# Mutating a minibinder against a Rib/alpha-like domain protein

The target was a Rib/alpha-like domain-containing protein from Lactobacillales, and the sequence used may represent only part of it.

Target sequence: ETPDPKKSIGNVGDLPEGTKFEFKTPVDTTTPGDKDATVVVTYPDGSKDEVPVKVTVTDPRTDADKNTPTPKEQTVNVGETPDPKKSIGNVGDLPEGTKFEFKTPVDTTTPGDKDATVVVTYPDGSKDEVPVKVTVTDPRTDADKNTPTPKEQTVNVGETPDPKKSIGNVGDLPEGTKFE

The binder was a helical miniprotein of 72 residues.

Starting sequence: SEREREKEDASILRNIDLYRRTSKVIKTKEKIKRLYKAFVAEFGPKIERSKEIRELFLEVKKEIEERIKELQ

Modelled complex:
């Protein structure tokens, strides 16, 4: 936004018709802050006054308006607590002091892809919500997770016993389990 | 290894989909343009890894471009 030098003068209506106003040097509006400036007032007869003034430059955008956190998949083992910061791909681009938390706790008690949301809270209190995914893996094998139990089998002379019938908890074992 | 490459490619596809989902929650043109720039930079170099990655990348790229046109 380009500042209007006339707005820095409080008695414009008292001045002669045809009076002109200009900043002596351009006001830097590329950074926020109070800017010292000088308005040159040129009267219709060509005479001039120089008026020291202050122009306040503000940035109306929030930290959230100026930033776009990017999502990144993370993988954890069953039972681990995922770090919400690891679900954001451009943490280093975000303002210092930015905080990250999952909107609701991520359930890591079972394996699978878990949809989640990271709330990004900036230093000025503004927020973004980023849809993310936490993949939960179980590093244990089927043998690690299961314990087949023995069961007595009785057959007649000459019969071939079925190895499956010597296992007591077949219904608890994974589909595709083989017995021999 | 082939198994490691398959895991990486699956992760790339899932991350491309995350950018799609993020693009739908962003409400300003300035923010979505930053997402678009990040999307192209992250996944553009990876499009030749598989036909599936290339196809999803182009689909999502187009969706984000249309989102930019919709926003103020």
């Amino acid at each position: 936004e380009t500042p209007d030098p006339k707005k820095s003068i409080g008695n414009v209506g008292d001045l002669p018709e045809g009076t002109k106003f200009e900043f002596k040097t351009p006001v830097d509006t590329t950074t926020p802050g109070d800017k010292d400036a000088t308005v040159v007032v040129t009267y219709p007869d060509g005479s001039k006054d120089e008026v020291p003034v202050k122009v306040t430059v503000t940035d109306p955008r929030t930290d959230a308006d100026k930033n776009t956190p990017t999502p990144k998949e993370q993988t954890v083992n069953v039972g681990e607590t995922p770090d919400p910061k690891k679900s954001i791909g451009n943490v280093g681009d975000l303002p210092e002091g930015t905080k990250f938390e999952f909107k609701t706790p991520v359930d890591t008690t079972t394996p699978g892809d878990k949809d989640a949301t990271v709330v990004v809270t900036y230093p000025d209190g503004s927020k973004d919500e980023v849809p993310v995914k936490v993949t939960v893996t179980d590093p244990r094998t089927d043998a690690d997770k299961n314990t087949p139990t023995p069961k007595e089998q009785t057959v007649n002379v000459g019969e071939t016993p079925d190895p499956k019938k010597s296992i007591g908890n077949v219904g608890d074992l994974p589909e595709g389990t083989k017995f021999e | 290894s082939e198994r490691e490459r398959e895991k990486e490619d699956a992760s790339i596809l899932r991350n491309i989909d995350l950018y799609r989902r993020t693009s739908k929650v962003i409400k300003t043109k300035e923010k979505i343009k930053r997402l678009y720039k990040a999307f192209v930079a992250e996944f553009g170099p990876k499009i030749e890894r598989s036909k599936e990655i290339r196809e999803l990348f182009l689909e999502v790229k187009k969706e984000i471009e249309e989102r930019i046109k919709e926003l103020q």

The site on the target had two main parts. One ran from R61 through a short helix (A64 to K66) into a loop (N67 to E73). The other lay on strands and included D113, D115, D128 to K133, and T135. The binder faced this surface with helices 1 and 2.

All structures and binding outcomes described here were computed, not measured. Each mutant was made from, and compared with, the best design so far, called the template.

## 1. I to P at position 26

The binder's I26 sat in a loop and only grazed target T68. Set against the template, the mutant ranked lower for predicted binding.

P26 made no lasting contact with the target. With so little contact to lose, the cost may have come from proline restricting the loop's backbone. The template kept I26.

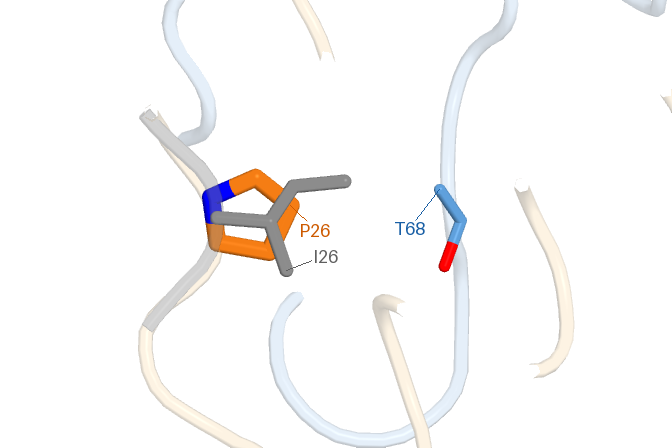
I to P at position 26 near target T68, with the old side chain in gray, the new one in orange and the target in blue. In every panel, a dashed line is a polar contact in that particular model; the description keeps to bonds found in a majority of the models.

## 2. S to A at position 11, N to R at position 15, Y to N at position 19

On binder helix 1, S11 brushed target E73, N15 hydrogen-bonded to the E73 backbone, and Y19 rested on target T70 and P71. According to the prediction, these mutations made the binder far worse at holding the target.

The mutant could not be placed reliably. Losing the backbone bond or the aromatic packing could have been responsible, but their effects could not be separated. No mutation was kept.

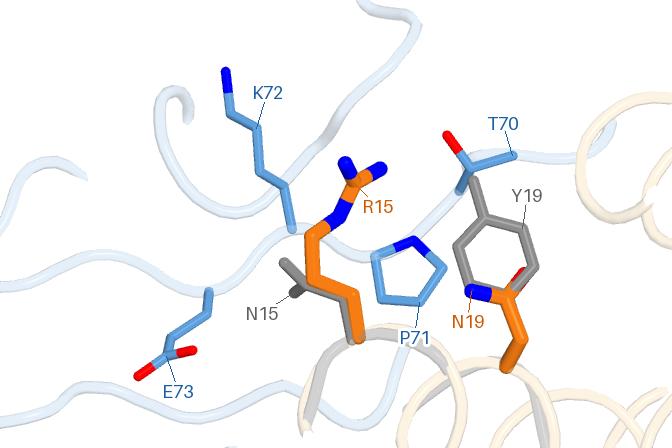
N to R at position 15 and Y to N at position 19, overlaid on the template's pose beside target T70 to E73.

## 3. K to L at position 31

K31, on binder helix 2, hydrogen-bonded to the backbone of target A64 and N67, lay against D65 and formed a salt bridge with D128. Its own backbone bonded to target T68. For the leucine mutant, predicted binding was far lower.

No dependable binding arrangement emerged. Leucine lacks lysine's terminal ammonium group, which probably tied the two parts of the site to the binder. K31 stayed.

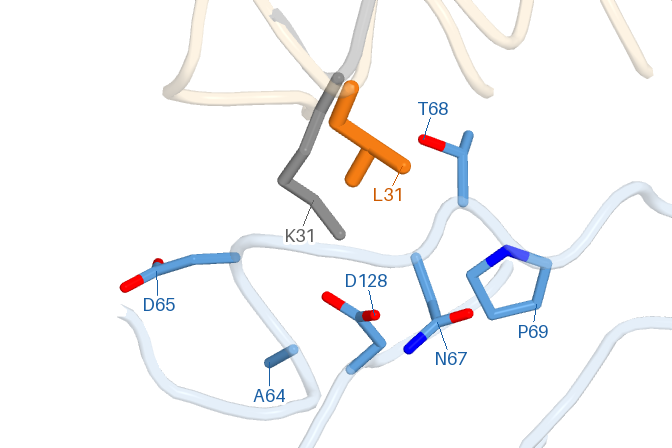
K to L at position 31, overlaid on the template's pose near target A64, D65, N67, T68 and D128.

## 4. Y to I at position 19, R to K at position 34, A to P at position 38

The binder's Y19 lay on target T70 and P71. On helix 2, R34 hydrogen-bonded to target T68 and the backbone of D65 and K66, while A38 just reached target T70. Together, the mutations sharply decreased the binder's expected affinity.

The position of the bound mutant was uncertain. Proline tends to break helices and was a plausible culprit, although either of the other mutations could have contributed. The template was unchanged.

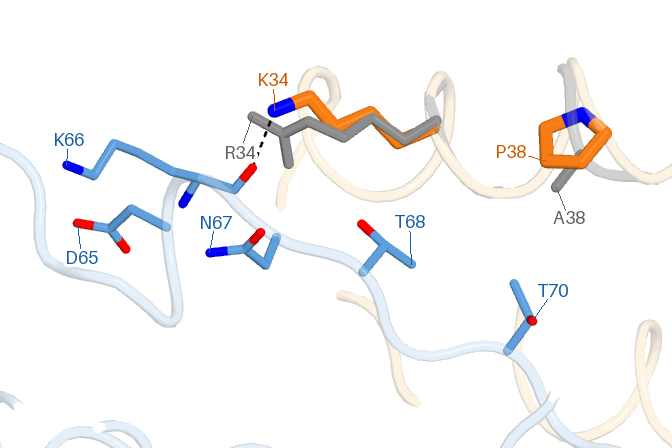
R to K at position 34 and A to P at position 38, with target D65 to T68 and T70.

## 5. R to K at position 21

R21, on binder helix 1, formed a salt bridge with target D115, leaned on P131 and sat near the similarly charged K133. The mutant was predicted to bind about as tightly as the template.

K21 kept the P131 contact and remained near K133, but lost the salt bridge. That bridge therefore seemed dispensable, at least with another long, positive side chain present. The template retained R21.

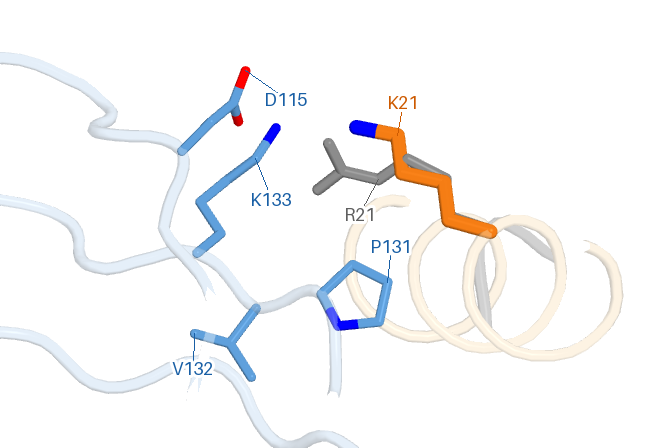
R to K at position 21, with target D115 and P131 to K133.

## 6. S to H at position 11, T to W at position 22, E to A at position 30

On binder helix 1, S11 skimmed target E73 and T22 lay against target P71 and P131. On helix 2, E30 formed a salt bridge with target R61. Compared with the template, this mutant ranked higher for predicted binding.

H11 packed against target E73 and hydrogen-bonded to it. W22 spread across the target strand from D128 to P131 and bonded to the backbone of P69. A30 had no stable contact. Elsewhere, the binder's V25 lost touch with target P131, and its K31 shifted its packing from target D65 to T68.

Tryptophan's broad ring and NH donor plausibly suited a spot between strand and loop, but no mutation was tested alone. All three entered the new template.

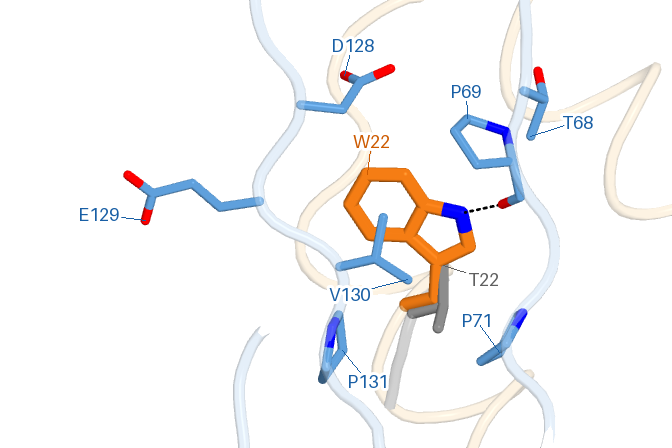
T to W at position 22, with target P69, P71 and D128 to P131.

## 7. V to I at position 25

V25, on binder helix 1, now had no consistent contact with the target. The prediction was that isoleucine made the binder better at holding the target.

I25 reached target P131, and the binder's W22 gained packing against target P71. The extra carbon probably filled a small gap beside the nonpolar proline ring. This mutant became the template.

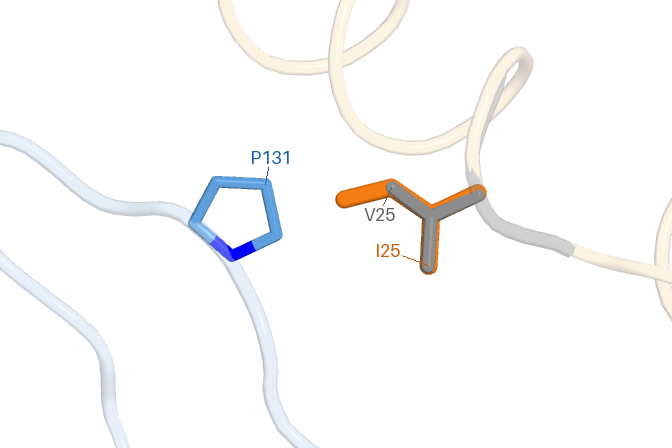
V to I at position 25, with target P131.

## 8. R to E at position 34

In this template, the binder's R34 hydrogen-bonded to target T68 and the backbone of D65 and K66, and lay along K66 and N67. With glutamate there, computed binding was much lower.

E34 only rested against target T68. Glutamate is shorter than arginine and cannot donate hydrogen bonds to backbone carbonyls, which likely explained much of the loss. R34 was retained.

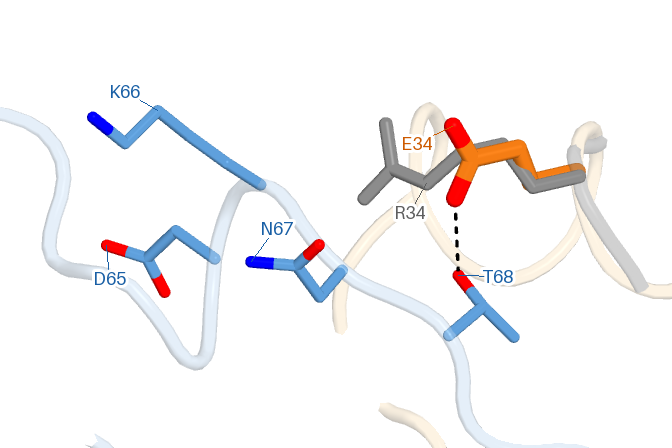
R to E at position 34, with target D65 to T68.

## 9. H to N at position 11, N to K at position 15, Y to F at position 19

The binder's H11 and N15 both hydrogen-bonded to target E73, and its Y19 covered target T70 and P71. These mutations greatly reduced the binder's modelled affinity.

F19 preserved the packing, but N11 only brushed target E73 and K15 hardly reached target P71. The binder's R14 and L18 also lost their packing against target E73 and K72, respectively. The missing hydrogen bonds seemed the likeliest cause, though a role for the tyrosine hydroxyl could not be excluded. The mutations were discarded.

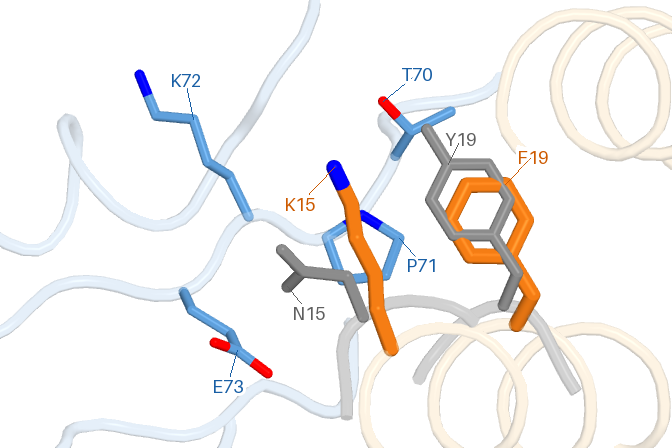
Y to F at position 19 and N to K at position 15, with target T70 to E73.

## 10. R to Y at position 21

The binder's R21 still paired with target D115 and lay on P131, close to K133. The mutant was predicted to bind more loosely than the template.

Y21 kept only the P131 contact, and the binder's L18 lost its packing against target K72. Lysine had given up the salt bridge without penalty, so the ring's bulk or the missing positive charge was a better explanation. R21 stayed.

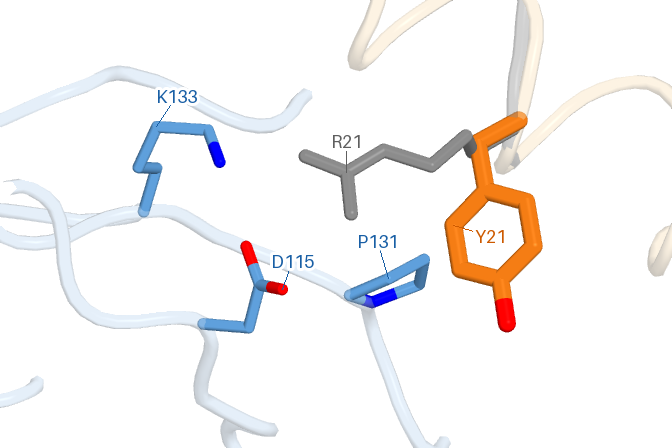
R to Y at position 21, with target D115, P131 and K133.

## 11. K to R at position 31

The binder's K31 hydrogen-bonded to target A64, N67 and T68, packed against T68 and paired with D128. Relative to the template, the mutant ranked far lower for predicted binding.

R31 kept the hydrogen bonds and salt bridge, while its packing moved from target T68 to D65. These contacts did not explain so large a drop. Arginine's wider tip may have fitted poorly, and the template kept K31.

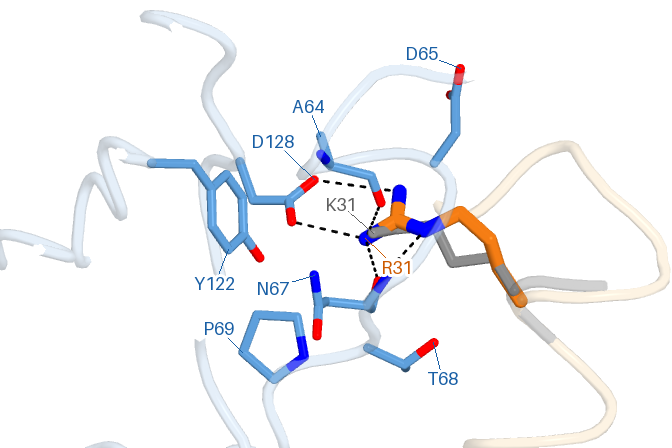
K to R at position 31, with target A64, D65, N67, T68, Y122 and D128.

## 12. R to Y at position 34

The binder's R34 ran along target K66 and N67, bonding to T68 and the backbone of D65 and K66. According to the prediction, tyrosine made the binder worse at holding the target.

Y34 lay against target T68 and hydrogen-bonded to N90 and D93 instead, while the binder's K31 lost its packing against T68. The new bonds apparently did not make up for those that arginine had supplied. R34 remained.

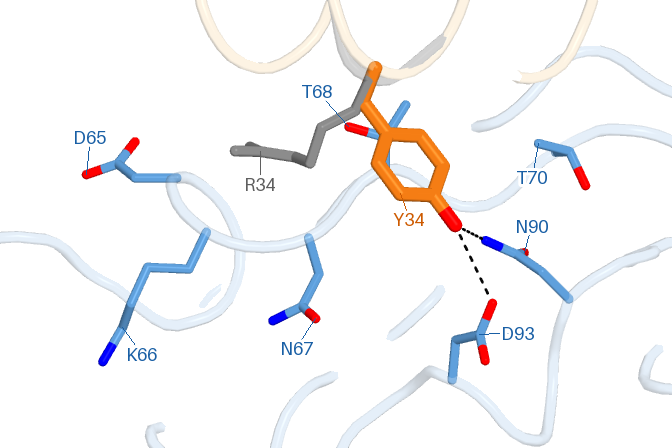
R to Y at position 34, with target D65 to T68, N90 and D93.

## 13. N to Q at position 15

N15, on binder helix 1, hydrogen-bonded to the backbone of target E73. For the glutamine mutant, predicted binding held roughly steady.

Q15 kept that bond and added packing against E73, while the binder's L18 lost contact with target K72. Either amide seemed able to do the job. The template kept N15.

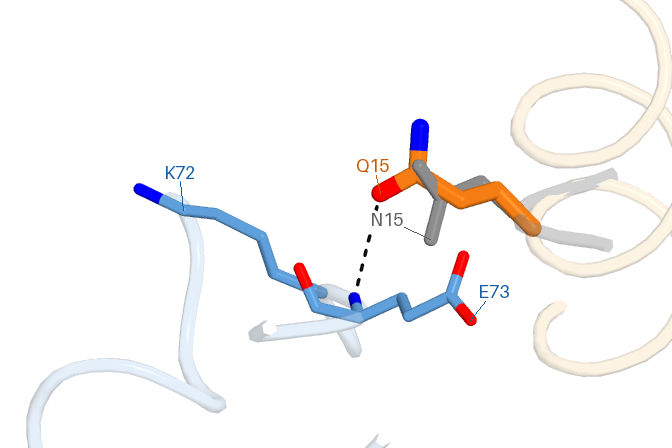
N to Q at position 15, with target K72 and E73.

## 14. R to K at position 14

R14, on binder helix 1, lay against target E73 and K133 and formed a salt bridge with E73. The mutation increased the binder's predicted affinity.

K14 preserved those contacts and added a salt bridge to target D113 and a hydrogen bond to T135. Its compact charged tip probably fitted better among these polar groups. This mutant became the template.

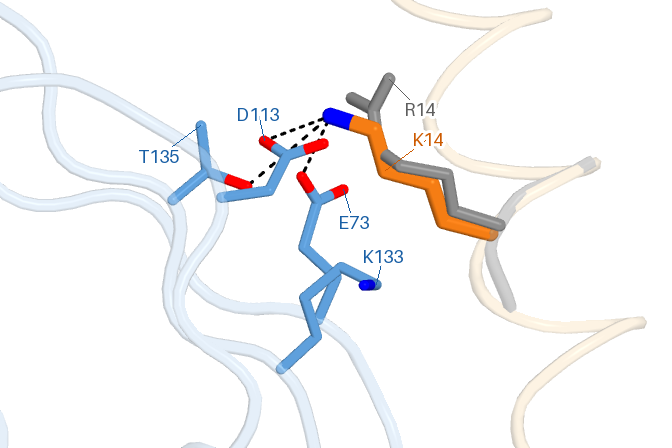
R to K at position 14, with target E73, D113, K133 and T135.

## 15. K to E at position 31

The binder's K31 still linked target A64, N67 and T68 with D128. The mutant was expected to bind far more loosely than the template.

No bound position could be assigned with confidence. Glutamate would place a negative charge near target D128 and the backbone carbonyls, probably disrupting a spot that specifically suited lysine. K31 was kept.

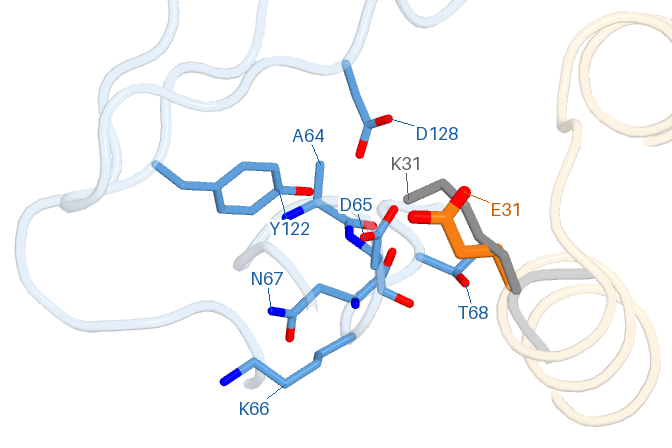
K to E at position 31, overlaid on the template's pose near target A64 to T68, Y122 and D128.

## The resulting design

The best design was mutant 14, which ranked far above the start for predicted binding and had a confidently modelled interface. It carried S to H at position 11, R to K at position 14, T to W at position 22, V to I at position 25 and E to A at position 30.

Final sequence: SEREREKEDAHILKNIDLYRRWSKIIKTKAKIKRLYKAFVAEFGPKIERSKEIRELFLEVKKEIEERIKELQ

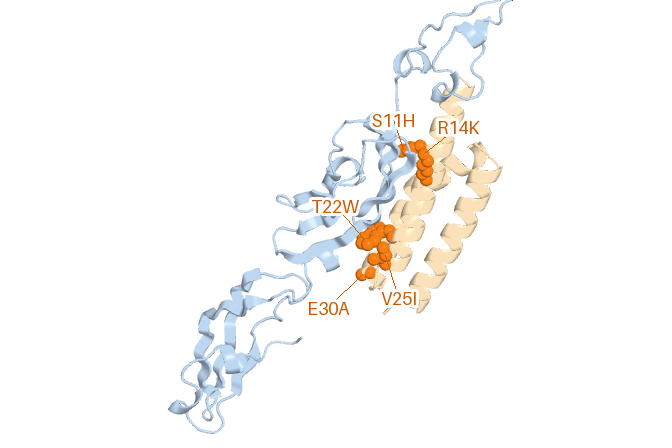
The whole final complex, with the target in pale blue, the binder in pale orange and side chains that differ from the start as orange spheres.

## What this target wants from a binder

On binder helix 2, the predictions favored positive hydrogen-bond donors facing the target's backbone. Position 31 needed lysine, since leucine, glutamate and even arginine fared far worse. Position 34 preferred arginine to tyrosine and especially to glutamate.

On helix 1, they favored nonpolar bulk over target P71 and P131. Isoleucine at position 25 helped on its own, and tryptophan at position 22 belonged to a favorable combination. The binder's L18 and Y19, along with L35 on helix 2, supplied further packing, though none was tested alone.

Around target E73, the favored binder residues were lysine at position 14, an amide at 15 and, less certainly, histidine at 11. Position 21 accepted arginine or lysine better than tyrosine.

The predictions argued against proline at loop position 26 and, from combined mutants only, against proline within helix 2 or giving up the hydrogen bonds to target E73. They also warned against treating lysine and arginine as interchangeable, because the effect of that swap depended on where it was made.